# Minibinder variants against a Microtetraspora acyl-CoA thioesterase

The target is an acyl-CoA thioesterase from Microtetraspora.

Target sequence: MDEYAVPIDVRFHDIDGQGHLNSAVYHSYAEHARWCHLRSLGVLPEDLRAGGVGPVLLESTIRYHREVRAGQTIRTTVAYEWAEPHRRTFVLRQAFLSEDGTLAAEMESVCGLLDLRSRTLIPDPRAYLAGLSPAAHDAFGPLDALGALGVAAGDGGAG

Starting binder: MYLIVVVTRYPDGVIEHRIRFANGSEANYDPRVDDPIPQRLPARIDELVKEAFPELEDPDHPGTGVLTLDVDPELGPEGITVLDQTLTN

This is the structural model for those sequences.
């Protein structure tokens, strides 16, 4: 698998009164996986806090395909989809996969980074995150290495 | 803070929940988004959706429900007022 993923064991406390995984728990799993991913890149919540920056959510979409029960392990994936440079938002795409690879749910979040003092979104969230560590730079690094004149190329390349 | 929640039961049985901030400006975002309430807010909205559109709990009943919510920034999940509710089958 090419995407970062975090295995999360579904606990009995995560189940609603109908015997199904509570939808709010999906959001919690998603957030946990996002921080695990950033941590794997050397980026900690303290780093954002030190810069006076907070992540914000503008839109969230979740689709439920299959029920999940206690005792199952769910792999929660994390993939960033970066917007064009003039956009202050980005998309996080996350899949919730059973151990056999079956898609239980999927989430798409429109996010930004808020400058807590000015109360405005950071103009280039990709570049901001990439600057927080060498590993983040390798993972999120600017498209200008391959497409300085052809913004939003999206192709793989020399990083 | 105004939220628009769209719940769609598709003909194939998939259900989708979409939460959008009605005044979500890239430049001027509500500072309350940086508090811990976001995690509890989806749970509370899910409860409201189930109360408002019980028909959509059945995978065999396709349709779209729309809630327009006013969330008191001070109370968060405990301060939600349903401003409008519509269902289209």
């Amino acid at each position: 698998m090419d995407e970062y993923a975090v295995p999360i064991d579904v606990r009995f406390h995560d189940i609603d009164g109908q015997g199904h995984l509570n939808s709010a728990v999906y959001h919690s799993y998603a957030e946990h996986a996002r921080w695990c991913h950033l941590r794997s890149l050397g980026v900690l919540p303290e780093d954002l806090r030190a810069g006076g920056v907070g992540p914000v959510l503008l839109e969230s979409t979740i689709r439920y395909h299959r029920e999940v029960r206690a005792g199952q392990t769910i792999r929660t994936t994390v993939a960033y989809e970066w917007a064009e440079p003039h956009r202050r938002t980005f998309v996080l795409r996350q899949a919730f996969l059973s151990e056999d690879g079956t898609l239980a749910a999927e989430m798409e979040s429109v996010c930004g980074l808020l400058d807590l003092r000015s109360r405005t979104l950071i103009p280039d969230p990709r570049a901001y995150l990439a600057g927080l560590s060498p590993a983040a730079h390798d993972a999120f690094g600017p498209l200008d290495a391959l497409g300085a004149l052809g913004v939003a190329a999206g192709d793989g390349g020399a990083g | 803070m105004y939220l628009i929640v769209v719940v769609t039961r598709y003909p194939d049985g998939v259900i989708e929940h979409r939460i959008r901030f009605a005044n979500g400006s890239e430049a001027n975002y509500d500072p309350r988004v940086d508090d811990p309430i976001p995690q509890r807010l989806p749970a509370r909205i899910d409860e409201l959706v189930k109360e408002a559109f019980p028909e959509l709990e059945d995978p065999d009943h396709p349709g779209t429900g729309v809630l327009t919510l006013d969330v008191d920034p001070e109370l968060g999940p405990e301060g939600i007022t349903v401003l409008d509710q519509t269902l289209t089958n």

All structures and outcomes here are computed, and none has been measured experimentally.

## The binder's second strand and its surroundings

Step 1 is H17A+P42G, and the predicted call is worse than the starting design. On the binder's second strand, H17 makes a backbone hydrogen bond with target I62 and rests against target I62 and Y64. Alanine keeps only the backbone bond. In the binder's first helix, P42 sits against target H27, whereas glycine just grazes target S23 and A24. The binder shifts and picks up other contacts, which apparently do not compensate. Either mutation could be responsible, and the start remains the parent.

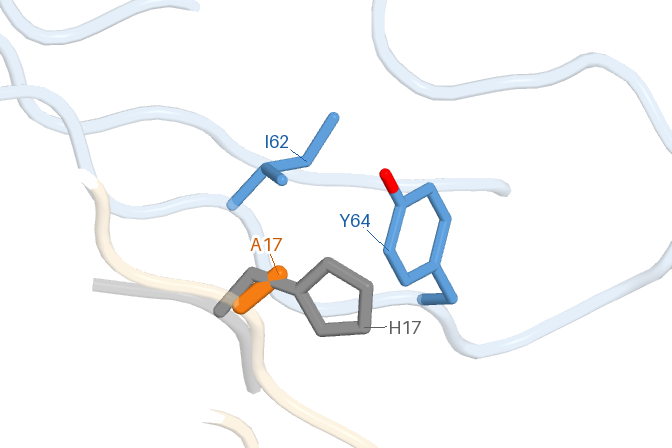
H17A beside target I62 and Y64, with the old side chain gray, the new one orange and target residues blue. Throughout, dashed lines are the polar contacts of just the one model drawn; the text goes by what most predictions agree on, which may be fewer bonds.

Step 2 flags F21D+G24F as probably tighter than the parent in the prediction. Strand residue F21 contacts target L57 and L58 and pairs with the latter's backbone, while aspartate hardly reaches L58. Meanwhile, the new phenylalanine at loop position 24 settles against that same leucine. Hydrophobic cover for target L58 thus moves from strand to loop, though neither mutation can be credited alone. This variant becomes the parent.

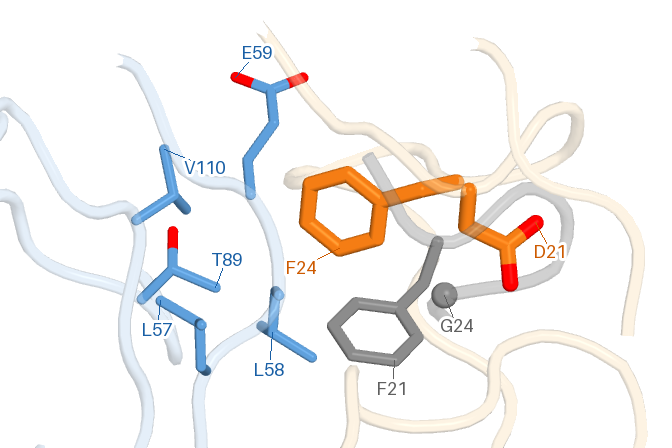
F21D+G24F with target L57, L58, E59, T89 and V110.

After E16Y+E26Q in step 3, the predicted affinity is far lower. Binder E16 lies against target T61 and R63 and forms a salt bridge with the arginine. Binder loop residue E26 bridges to target R87, although it also sits near the like charge of target E59. Both replacements are neutral, so the lost charge pairs are a plausible cause, but the variant cannot be placed reliably enough to check.

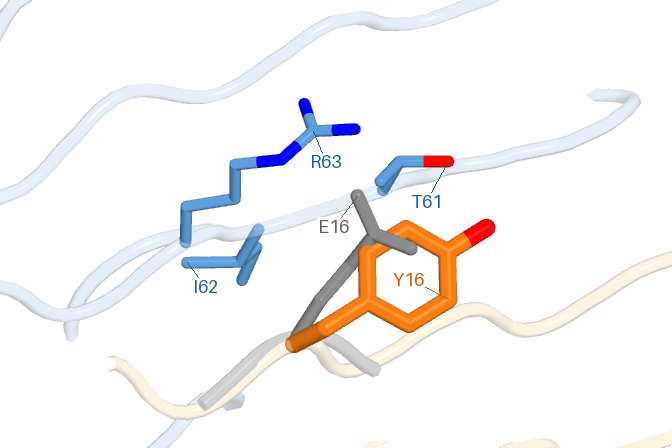
E16Y with target T61, I62 and R63.

With E16F+I37T in place at step 4, the target is expected to be engaged far worse than by the parent. Position 16 again loses its charge. Binder loop residue I37 pairs with the backbone of target L57 and contacts target L57, L58 and E59, a partly greasy patch that smaller, more polar threonine may suit poorly. The binding mode is again uncertain, and the parent stays.

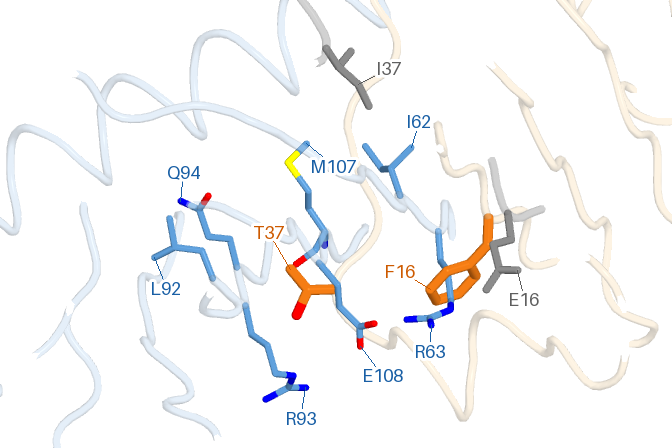
E16F+I37T laid onto the earlier design's pose, with target residues including I62, R63, L92 and M107.

Step 5, I15A+Y29F, gets a computed call of no real difference. Alanine at strand position 15 preserves both the backbone hydrogen bond and the packing with target Y64. At loop position 29, phenylalanine keeps tyrosine's contact with target L121 but loses the one with target L58. The hydroxyl seems dispensable in this background. Neither mutation is carried forward.

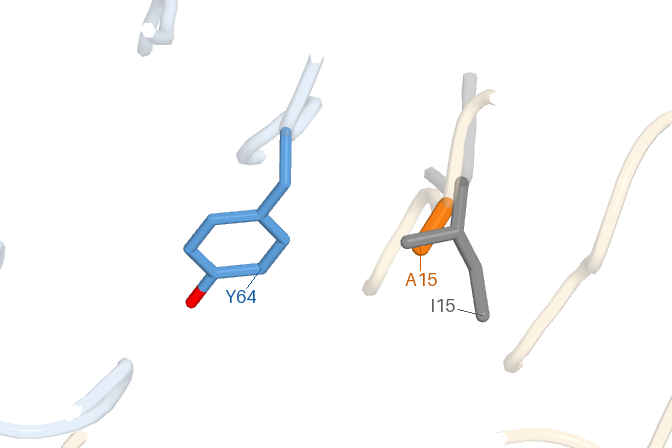
I15A next to target Y64.

Step 6 flags F24W as probably indistinguishable from the parent in modelled binding. The larger ring still covers target L58 and extends to target E59 and T89, while binder E26 gains a hydrogen bond to the backbone of target R88. The added contacts bring no evident benefit, so F24 stays.

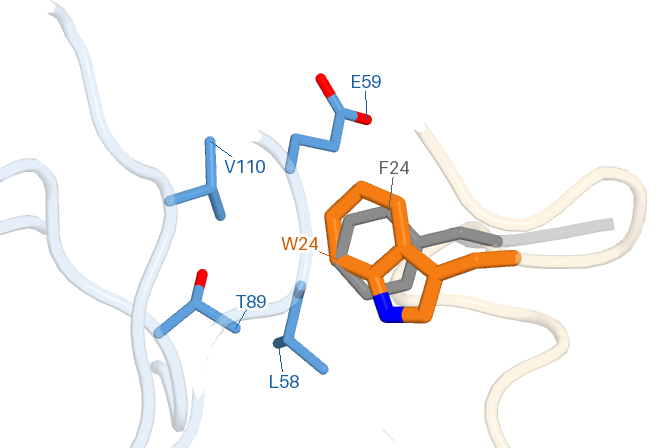
F24W among target L58, E59, T89 and V110.

## The binder's helix and the strand pairing

After A43S in step 7, the computed affinity is lower. This helix position rests against target A24 whether it holds alanine or serine, so the contacts do not explain the drop. A hydroxyl with no partner beside a nonpolar surface might carry a cost. The parent keeps alanine.

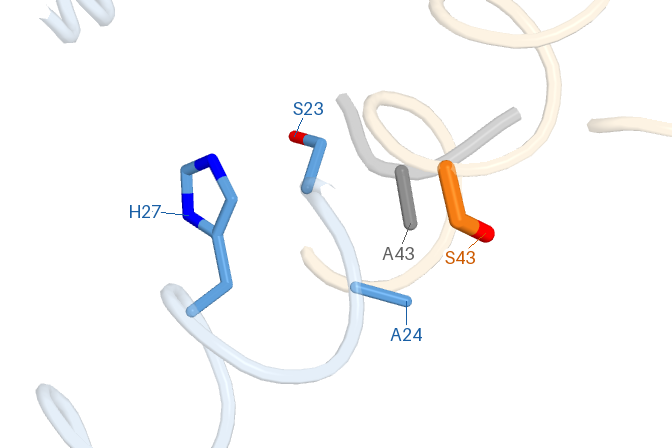
A43S facing target S23, A24 and H27.

With I15A alone at step 8, the target is predicted to be engaged about as well as by the parent. The backbone bond and packing with target Y64 both survive, suggesting that this position works mainly through its main chain and needs little of isoleucine's bulk. The mutation is not kept.

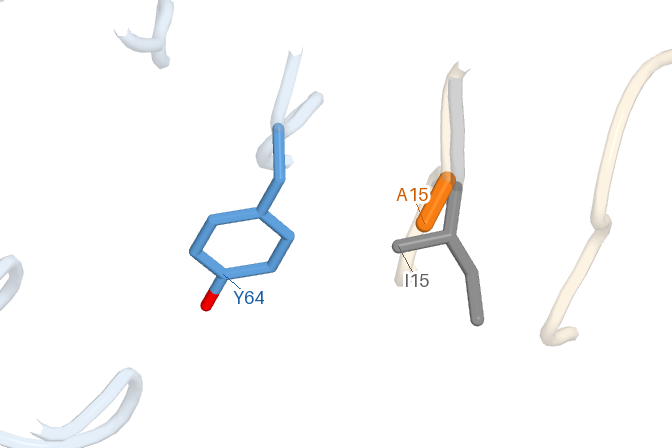
I15A and the neighboring target residue Y64.

For step 9, I15L+F24L, the predicted call is essentially no difference. L15 meets target Y64 just as isoleucine does, but L24 has no consistent hold on the target, giving up the ring's contact with L58. Binder R18 also trades its salt bridge with target E59 for a hydrogen bond to target T61, near the like charge of target R63. This tolerance cautions against attributing step 2 solely to the F24 ring. The parent is unchanged.

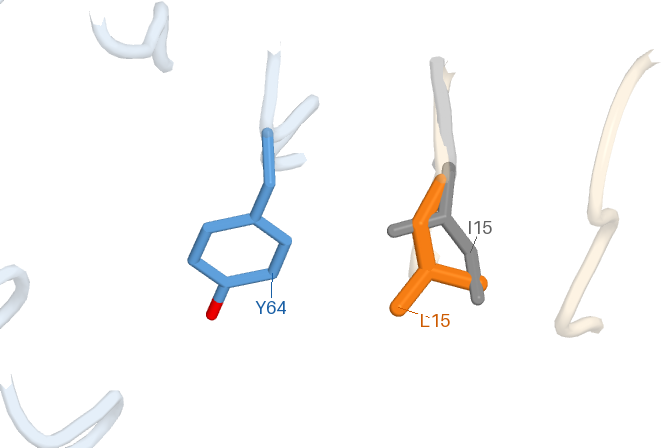
I15L alongside target Y64.

Step 10 flags D46V as probably tighter than the parent in the model. On the binder's helix, D46 touches target S23 and hydrogen-bonds to target H27 and Y64. Valine gives up those bonds and nestles against target S23 and A24. A likely reading is that a compact nonpolar group suits this spot better than a carboxylate, whose hydrogen bonds may not repay the cost of shedding water. D46V joins the parent.

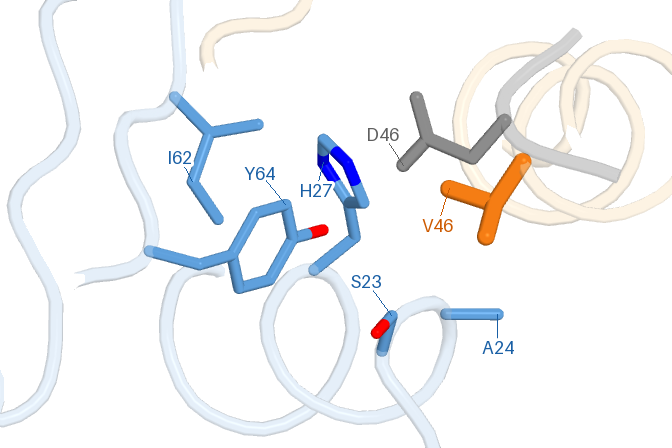
D46V with target S23, A24, H27, I62 and Y64.

## The end of the strand and the following loop

After D21L in step 11, the predicted affinity is far higher. Where aspartate only brushes target L58, leucine makes proper contact, plausibly because it offers a hydrophobic partner in place of a charge. The effect also reaches the binder's loop: E26 and Y29 gain backbone hydrogen bonds to target R88, and P31 gains contact with target L121. Some of the benefit may therefore come from a better-seated loop. D21L is carried forward.

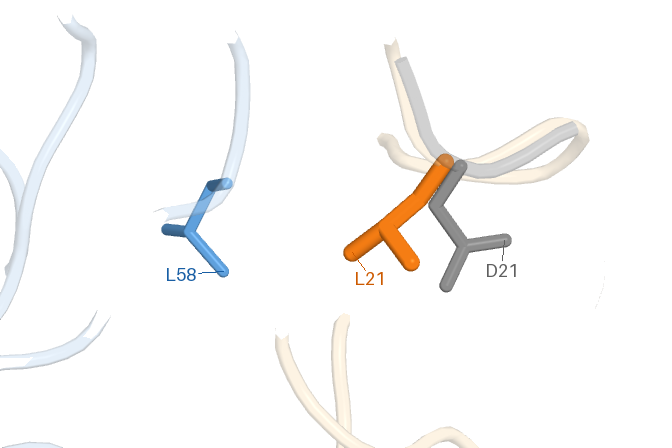
D21L beside target L58.

With I19K+R32N in place at step 12, modelled engagement of the target is far worse than the parent's. K19 retains the strand's backbone bond with target S60 and even adds another hydrogen bond to it, while N32 loses the loop's contact with target R119. Elsewhere, binder H17 comes off target I62, binder L21 comes off target L58, and binder E26 loses its backbone bond to target R88. A long, charged lysine may unsettle the strand, but this pair does not isolate its effect. Both mutations are dropped.

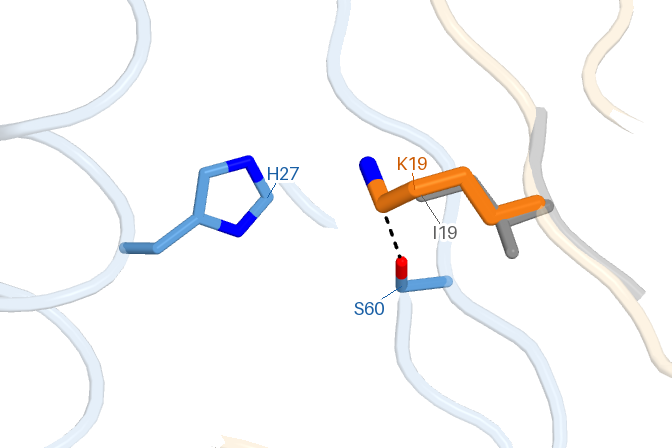
I19K with target H27 and S60.

Step 13 is E26L, and the computed call is far worse. In the parent, E26 lies against target R87 and T89, forms a salt bridge with the former, and hydrogen-bonds with target R88 and T89. Leucine loses that whole network and merely skims target L121. Binder H17, Y29 and R32 also lose contacts with target I62, R88 and R119, respectively. Glutamate appears to anchor the loop through polar chemistry that leucine cannot supply, and it stays.

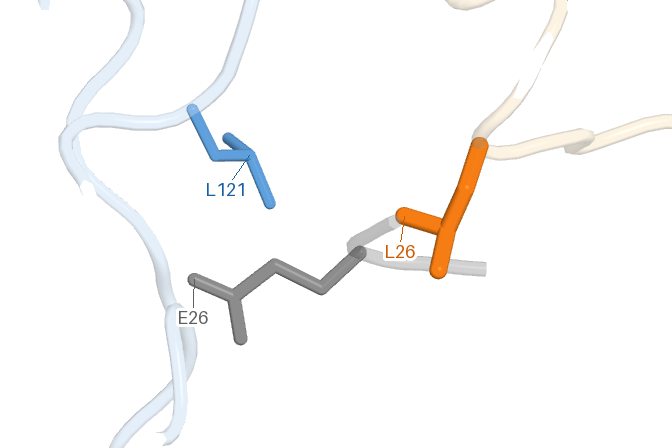
E26L near target L121, with the old binder laid onto the new pose.

Step 14 flags R32K as probably looser than the parent in the prediction. Lysine preserves the positive charge but does not maintain the contact with target R119. Binder E26 and Y29 lose their backbone bonds to target R88, and binder P31 leaves target L114. Arginines can stack through their flat guanidinium groups despite sharing a charge, which may be what lysine lacks here. R32 is retained.

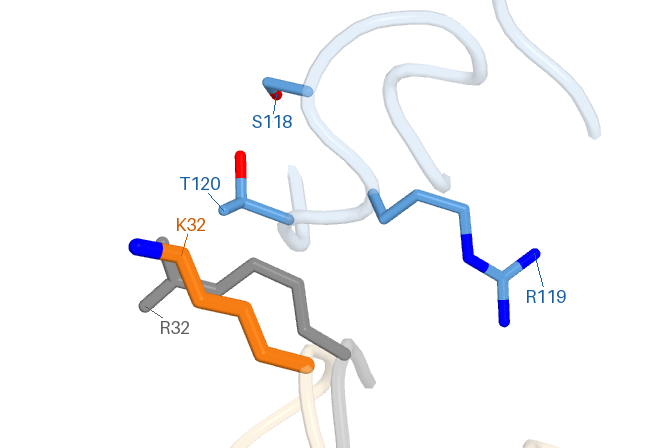
R32K with target S118, R119 and T120.

After E16P+P31R in step 15, the expected affinity is far lower, and no dependable bound arrangement emerges. Proline at 16 removes the charge that pairs with target R63 and generally fits poorly in a strand. Arginine at 31 replaces a compact ring tucked against target L114, T120 and L121 with a long, charged chain. Either could be disruptive, and neither is kept.

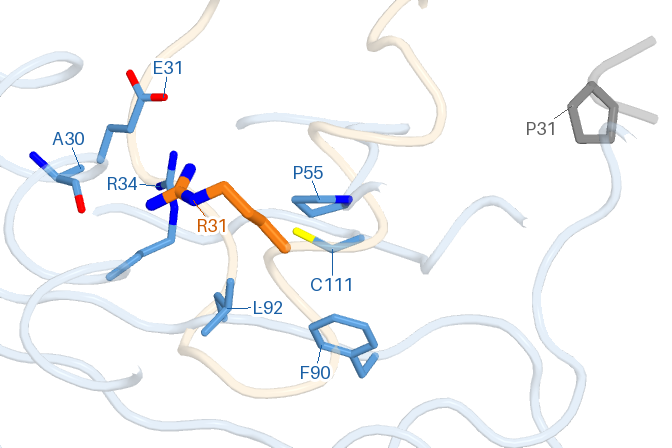
P31R laid onto the earlier design's pose, with target residues including E31, R34, P55 and F90.

With only R32N in place at step 16, the target is predicted to be engaged worse than by the parent. The short amide loses touch with target R119. Binder E26 gains packing against target R88 but loses a hydrogen bond to target T89, and both E26 and Y29 lose their backbone bonds to target R88, as with lysine. The drop is smaller than in step 12, suggesting that I19K adds its own penalty there. The parent stands.

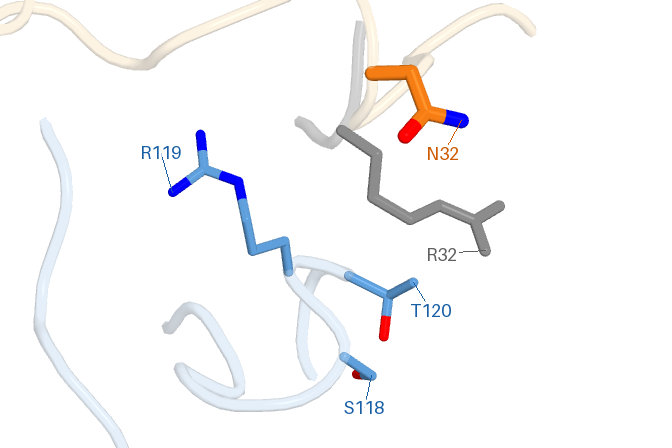
R32N beside target S118, R119 and T120.

## The helix opposite target A24

Step 17 applies A43S to the current parent, and the predicted call is no real difference. Here alanine only lightly touches target A24 and H27, while serine hydrogen-bonds to the backbone of target A24. Finding a partner may offset the hydroxyl's cost, which would explain the contrast with step 7. The mutation is not adopted.

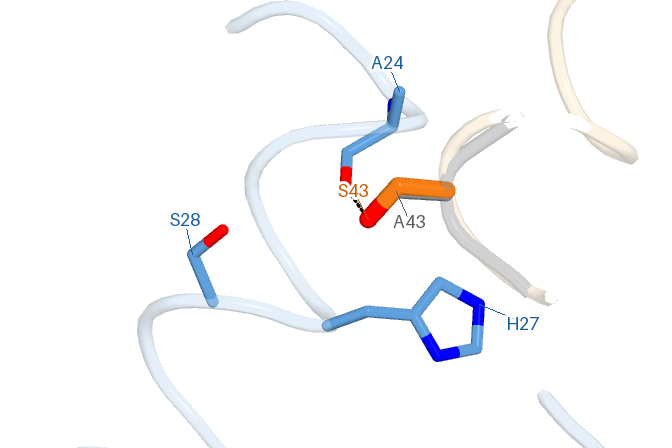
A43S with target A24, H27 and S28.

## What this target wants from a binder

The best design overall is the step 11 variant, F21L+G24F+D46V relative to the start. It is predicted to bind far better than the start, with a confidently modelled interface.

Final binder: MYLIVVVTRYPDGVIEHRIRLANFSEANYDPRVDDPIPQRLPARIVELVKEAFPELEDPDHPGTGVLTLDVDPELGPEGITVLDQTLTN

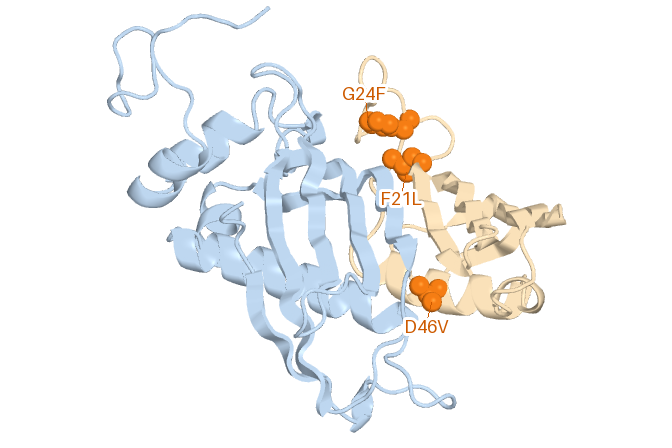
The whole final complex, with the target pale blue, the binder pale orange and side chains that differ from the start as orange spheres.

The predictions favor a binder strand whose residues 15, 17 and 19 pair with the backbone of target Y64, I62 and S60. They also favor nonpolar side chains at two spots: leucine at 21 against target L58, and valine at 46 against target S23 and A24. In the binder's loop, they prefer glutamate at 26 for target R87 through T89 and arginine at 32 for target R119. Single mutations support all four side-chain choices.

Binder E16, H17, I19, P31, I37 and P42 look worth keeping, though that evidence comes only from paired mutations. Positions 15 and 24 accept several hydrophobic side chains, and 29 tolerates phenylalanine in the background tried. Alanine is the safer choice at 43, since serine's effect depends on the parent. The predictions argue against aspartate at 21 or 46, against swapping the acid at 26 for a greasy group, and against assuming that lysine can stand in for arginine at 32.